Client: My target is a Leptospira 4a-hydroxytetrahydrobiopterin dehydratase, possibly just one domain of it: MNPDWKLEEVKPMKNPLLLTKEELNLFLASFPNWKLERRAQDGIEILTRSYQFTTFIQAFGYLSKIGLLSEKLDHHAEIYNLYGLVKLTVFTHTTKNLTHLDRLFAYQAELLL

The starting minibinder is: DVEEVTIEVDEDGDISVTVYLRRNGDYFTIYIRGPAGAAEPVIAFVRLLIDLYRRRYRRRRRRR

How does it sit?

Consultant: Every structure here is computed, and every gain, loss or lack of change is an estimate rather than a measurement. The binder's third strand pairs with a target strand, making backbone hydrogen bonds from Thr29, Tyr31 and Arg33 to the target's Ile79, Asn81 and Tyr83. Binder Ile32, Val42 and Phe45 cover a hydrophobic patch formed by target Phe56, Phe60 and Leu63. Farther along the binder's helix, arginines form salt bridges with target Glu71 and Asp74.

Client: What does Tyr53Phe do in that helix?

Consultant: It is predicted to be helpful, and this design becomes the parent. Either ring lies against target His76, and binder Phe45 now also reaches target Gly67. Shedding the hydroxyl may let the helix settle more snugly.

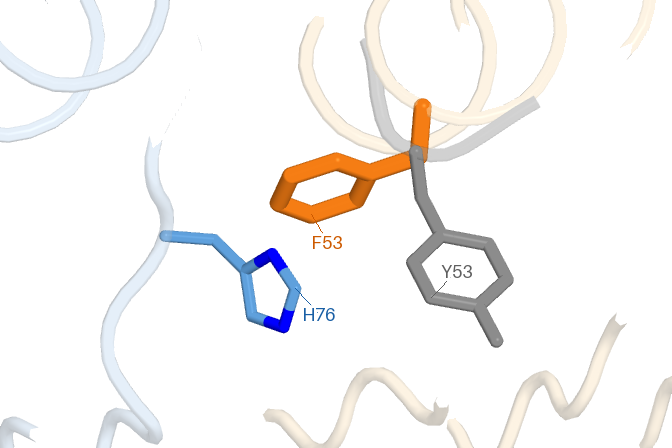
Tyr53Phe beside target His76, with the old side chain gray, the new one orange and target residues blue. Here and below, any dashes link polar atoms that lie close in one sampled model; the text follows the consensus of the predictions, so the two can differ.

Client: And Phe53Lys?

Consultant: That swap is predicted to be harmful. Lysine loses the ring's contact with target His76 and finds no lasting partner, suggesting that a flexible, charged chain is a poor substitute here.

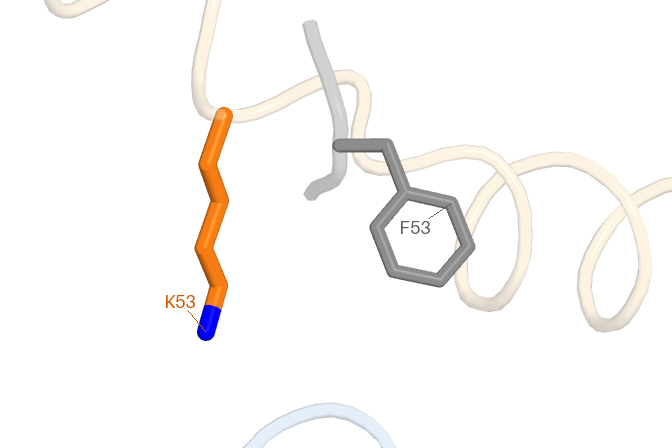
Phe53Lys, with the old binder laid onto the new pose and no target residue near enough to draw.

Client: What about Pro35Lys/Phe53Tyr?

Consultant: The pair is predicted to be very harmful. Lys35, in a binder loop, touches target Phe56 and Tyr83 as proline does, and Tyr53 still meets target His76. Restoring tyrosine undoes the earlier gain, and losing proline may loosen the loop, but the lysine's own share is uncertain.

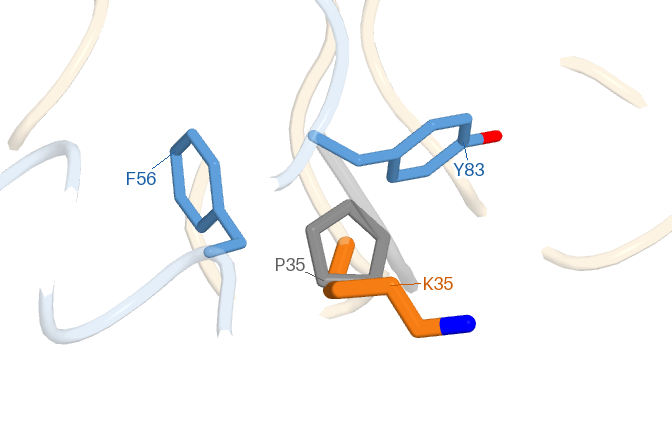
Pro35Lys with target Phe56 and Tyr83.

Client: How does Asp14Tyr fare, on the second strand?

Consultant: It is predicted to be harmless, with no gain, so the parent stays. Aspartate hydrogen-bonds to target Tyr83, whereas tyrosine only grazes it, and binder Arg33 loses a hydrogen bond to that residue too. Those bonds appear dispensable.

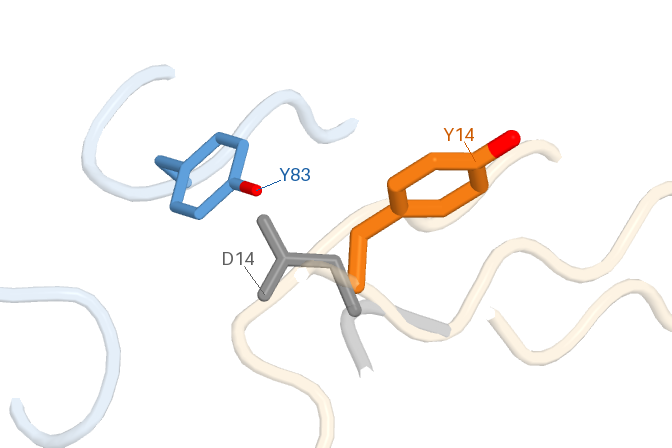
Asp14Tyr with target Tyr83.

Client: And Gly34Gln, at the end of the third strand?

Consultant: The prediction is that it is harmful. Glycine scarcely meets target Phe56 and Tyr83, while glutamine presses on both and hydrogen-bonds to target Asn81 and the Tyr83 backbone. However, binder Pro35 comes away from target Phe56, and binder Val42 from target Phe60. The added side chain may wedge the surfaces apart.

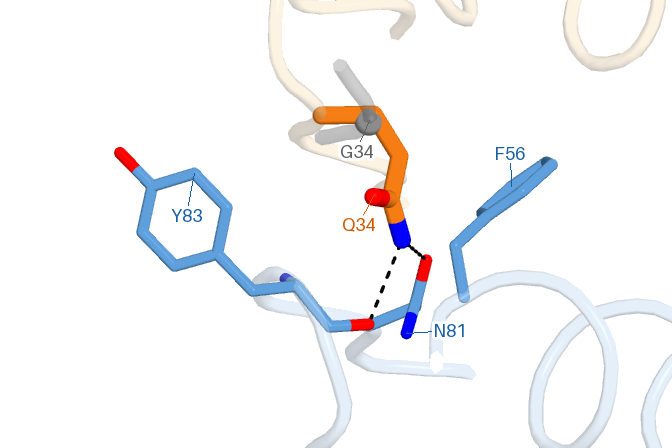
Gly34Gln with target Phe56, Asn81 and Tyr83.

Client: What happens with Asp14Arg/Arg33Tyr?

Consultant: Together they are predicted to be harmful. Arg14 still hydrogen-bonds to target Tyr83. Tyr33 keeps the strand pairing and rests on target Leu82 and Tyr83, but lacks arginine's additional hydrogen bond to the latter. That bond also vanishes harmlessly with Asp14Tyr, so the contacts offer no clear cause, and neither swap can be singled out.

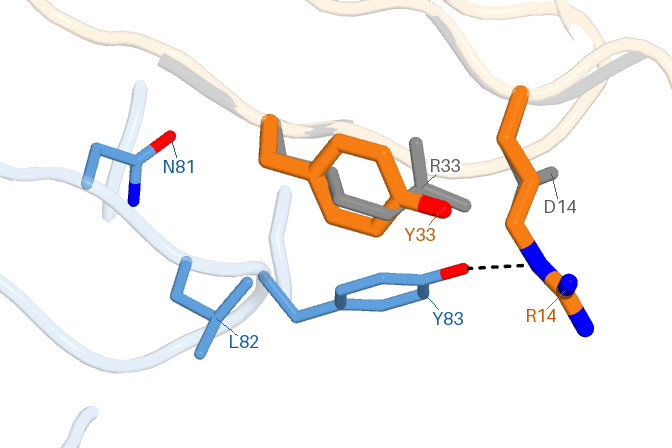
Asp14Arg/Arg33Tyr with target Asn81, Leu82 and Tyr83.

Client: What about Ile32Thr, within the paired strand?

Consultant: This one is predicted to be severely harmful. Isoleucine nestles against target Phe56, Leu63 and Asn81. The smaller, polar threonine hydrogen-bonds to Asn81 but gives up both hydrophobic partners, probably leaving a gap where the strand meets the patch.

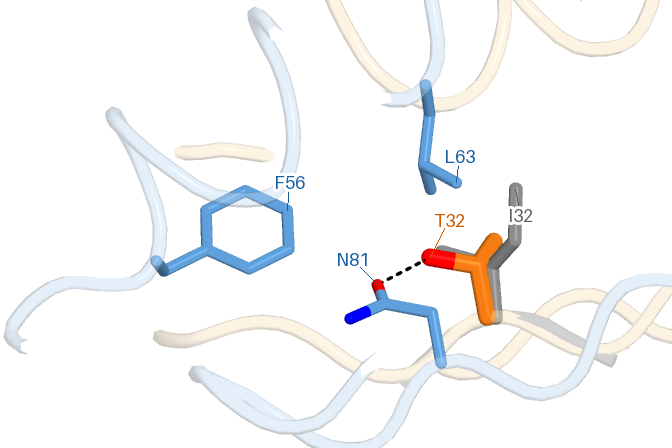
Ile32Thr with target Phe56, Leu63 and Asn81.

Client: And Gly34Asp?

Consultant: It is predicted to be very harmful. The design has no reliable placement on the target, so its contacts cannot be read. Plausibly there is too little room beside target Phe56 and Tyr83, and burying a charge would add to the cost.

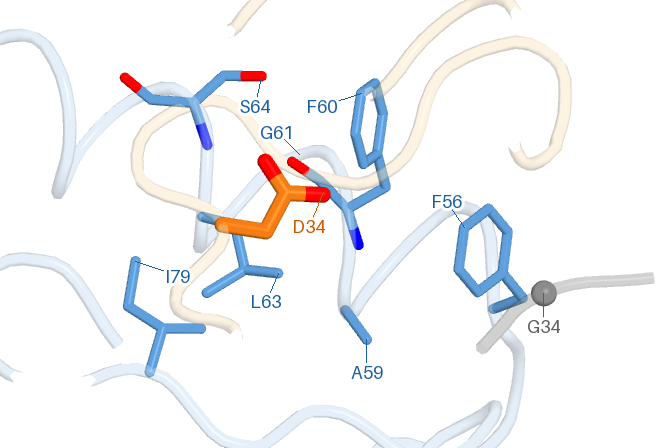
Gly34Asp laid onto the parent's pose, with target residues including Phe56, Phe60 and Leu63.

Client: How about Leu49Arg, in the helix?

Consultant: This swap is predicted to be helpful and gives us a new parent. Leucine only brushes target Gly67 and Ile79. Arginine lies against Gly67, hydrogen-bonds to its backbone and forms a salt bridge with target Glu71, which binder Arg56 now engages as well. A long, positive side chain seems to suit this acidic edge, even though binder Phe45 leaves Gly67 and binder Phe53 leaves target His76.

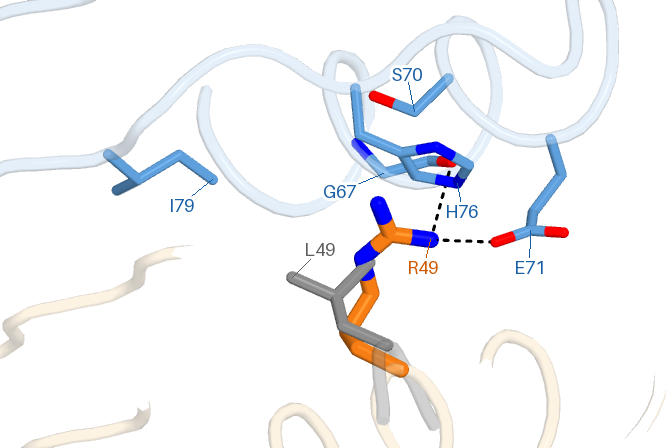
Leu49Arg with target Gly67, Ser70, Glu71, His76 and Ile79.

Client: What does Ile30Leu do on that parent?

Consultant: It is predicted to be harmless, but no improvement, and is not kept. Both side chains rest on target Ile79, which apparently accepts either hydrophobic shape.

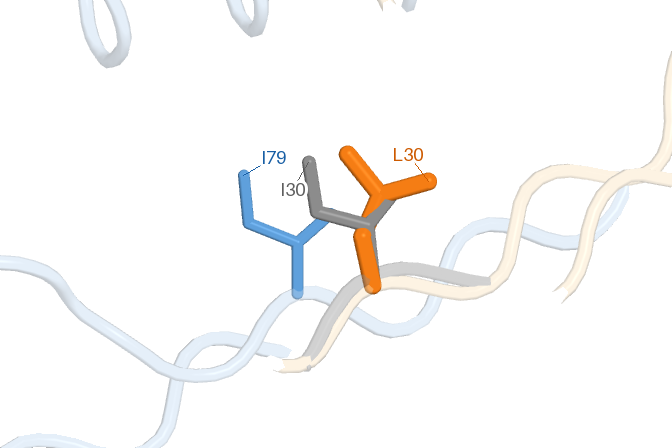
Ile30Leu with target Ile79.

Client: And its neighbor, Thr29Tyr?

Consultant: The predicted effect is neutral, leaving the parent in place. Tyrosine, like threonine, touches target Glu78 and keeps the backbone bond to target Ile79, a bond that needs no particular side chain.

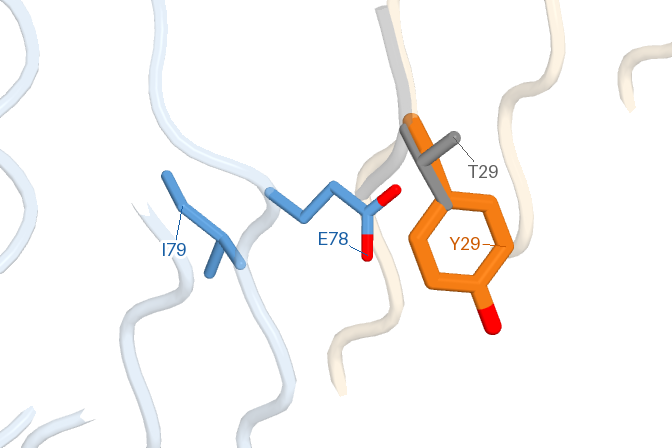
Thr29Tyr with target Glu78 and Ile79.

Client: What about Thr29Ser/Gly34Ile?

Consultant: That combination is predicted to be highly harmful. The parent's strand pairing gives way to a placement too uncertain to interpret. Crowding at position 34 would fit the glutamine and aspartate results, but serine also favors strands less than threonine does, and their effects cannot be separated.

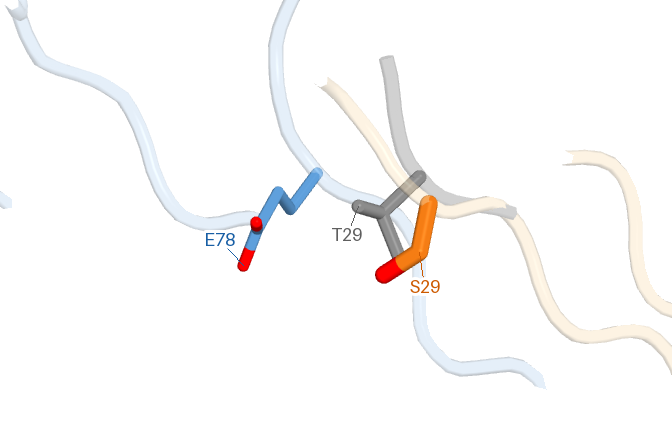
Thr29Ser with target Glu78.

Client: And Phe28Leu/Ala38Phe?

Consultant: The pair is predicted to be helpful, and both swaps pass into the parent. On the third strand, Leu28 gives up phenylalanine's contact with target His76. In the loop before the helix, Phe38 reaches target Phe56 and Ile57, where alanine meets only Phe56. Wider hydrophobic coverage could contribute, as could the change at 28, so the credit stays with the pair.

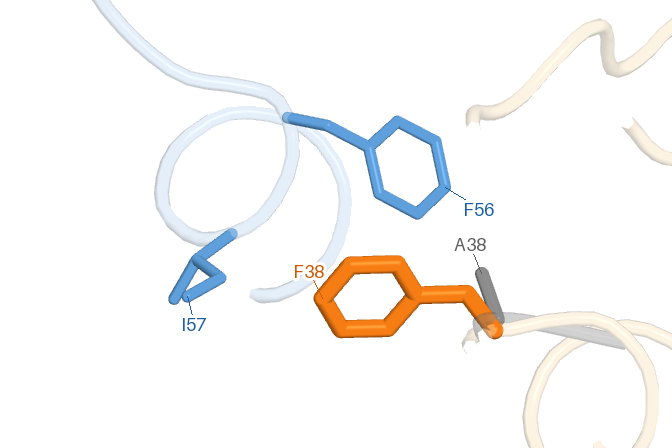
Ala38Phe with target Phe56 and Ile57.

Client: How does Gly34Gln fare on this parent?

Consultant: Here it is predicted to be very harmful. Glutamine sits on target Phe56 without its earlier hydrogen bonds, while binder Ile32 and Pro35 both lose hold of that ring. Again, a side chain here seems to displace useful packing.

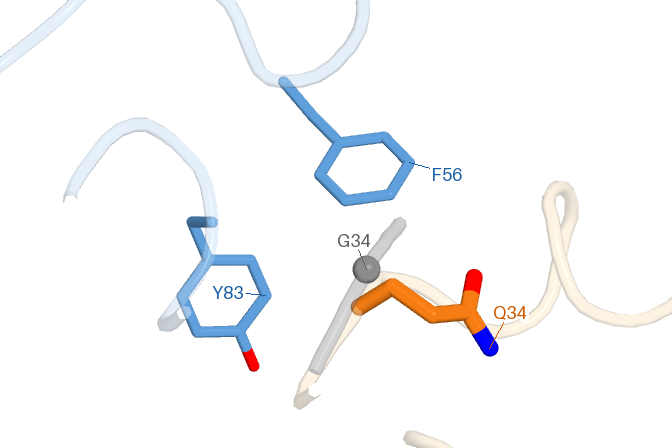
Gly34Gln with target Phe56 and Tyr83.

Client: What about Tyr20Phe, on the second strand?

Consultant: It is predicted to be harmless, and the parent is unchanged. Neither ring makes lasting contact with the target, so the hydroxyl has no evident role at the interface.

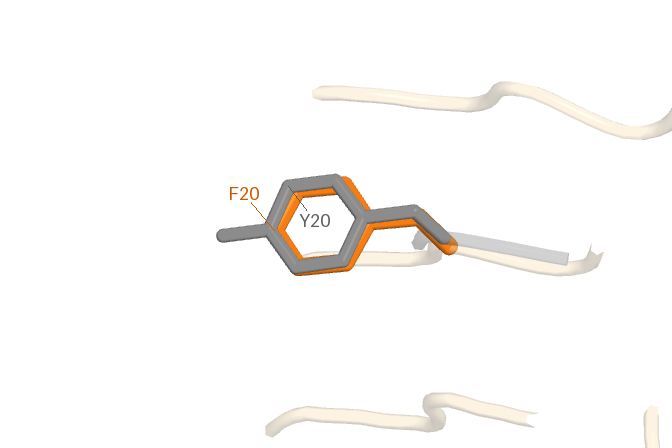
Tyr20Phe, with no target residue near enough to draw.

Client: And Thr29Arg?

Consultant: A neutral result is predicted, so threonine stays. Arginine keeps the backbone bond to target Ile79 and the contact with target Glu78, but forms no salt bridge. Opposite charges do not necessarily pay just by being close.

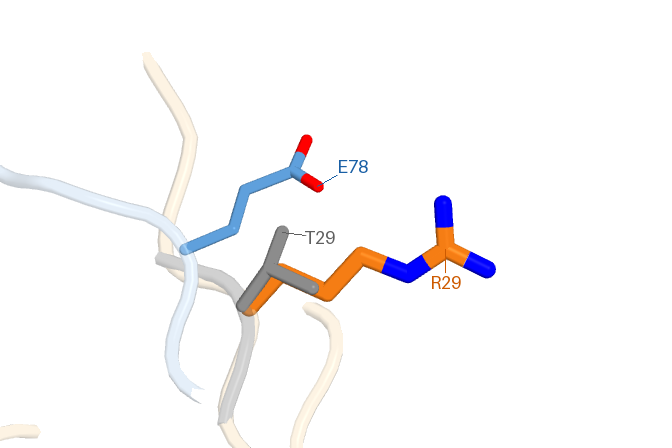
Thr29Arg with target Glu78.

Client: What does Arg49His do?

Consultant: It is predicted to be harmful. Histidine still touches target Gly67, but loses the hydrogen bond to its backbone and the salt bridge to target Glu71. Being shorter and mostly uncharged, it probably cannot supply what arginine does.

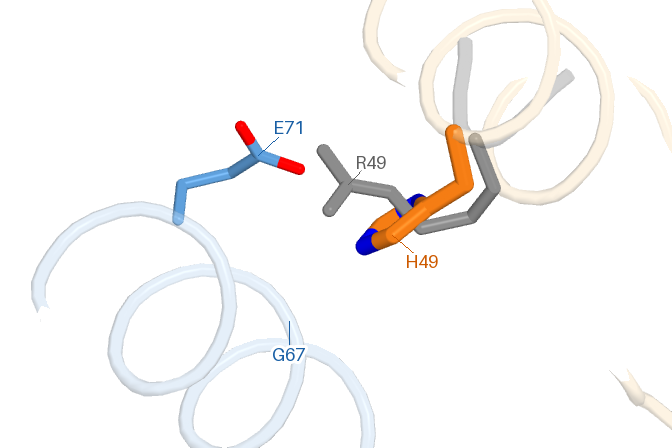
Arg49His with target Gly67 and Glu71.

Client: And Phe38Glu?

Consultant: That is predicted to be harmless, though it does not replace the parent. Glutamate keeps contact with target Phe56 and loses target Ile57, while binder Pro41 regains target Phe60. An aromatic ring at 38 therefore looks optional, which cautions against crediting it for the earlier pair's gain.

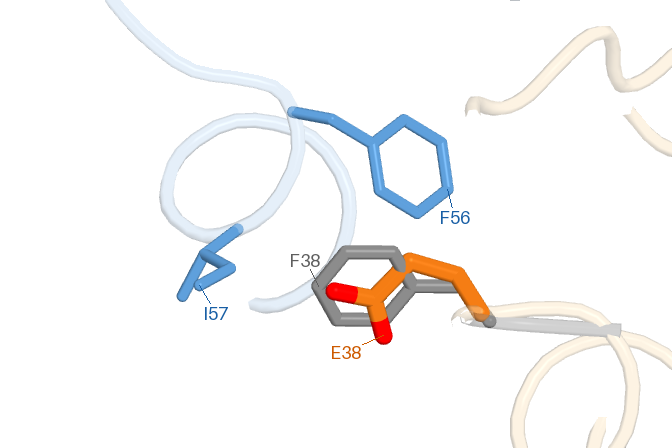
Phe38Glu with target Phe56 and Ile57.

Client: Which design is best overall?

Consultant: The one carrying Phe28Leu/Ala38Phe/Leu49Arg/Tyr53Phe. It is predicted to be far better than the start, with a confidently modelled interface.

Its sequence is: DVEEVTIEVDEDGDISVTVYLRRNGDYLTIYIRGPAGFAEPVIAFVRLRIDLFRRRYRRRRRRR

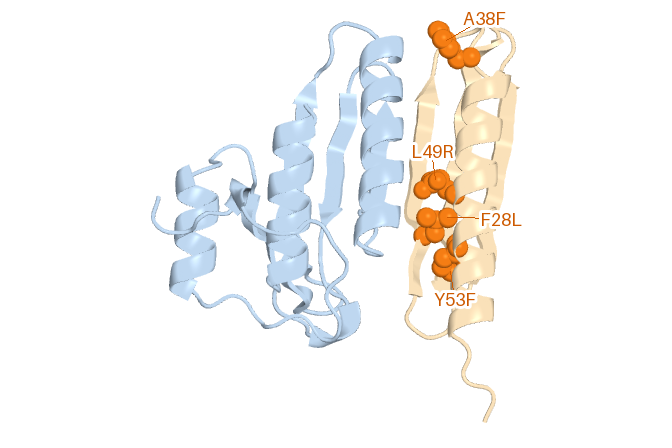
The final complex, with the target pale blue, the binder pale orange and side chains that differ from the start as orange spheres.

Client: So what does this target want from a binder?

Consultant: The predictions favor a strand whose backbone, at binder positions 29, 31 and 33, pairs with target Ile79, Asn81 and Tyr83. Beside it, they favor a substantial hydrophobic side chain at 32 against target Phe56 and Leu63, and glycine at 34, apparently to let the surfaces close. Binder Pro35, Val42 and Phe45 complete the cover of that patch, though none is varied alone.

On the helix, they favor arginine at 49 to reach target Gly67 and Glu71, with binder Arg56 and Arg60 also pairing with the acidic edge at target Glu71 and Asp74. Phenylalanine is preferred at 53, although its contact with target His76 does not persist. Binder positions 14, 20, 29, 30 and 38 tolerate the single swaps tried.

The predictions argue against a side chain at 34, a small polar residue at 32, histidine at 49 and lysine at 53, and more generally against trading hydrophobic packing around target Phe56 for extra hydrogen bonds.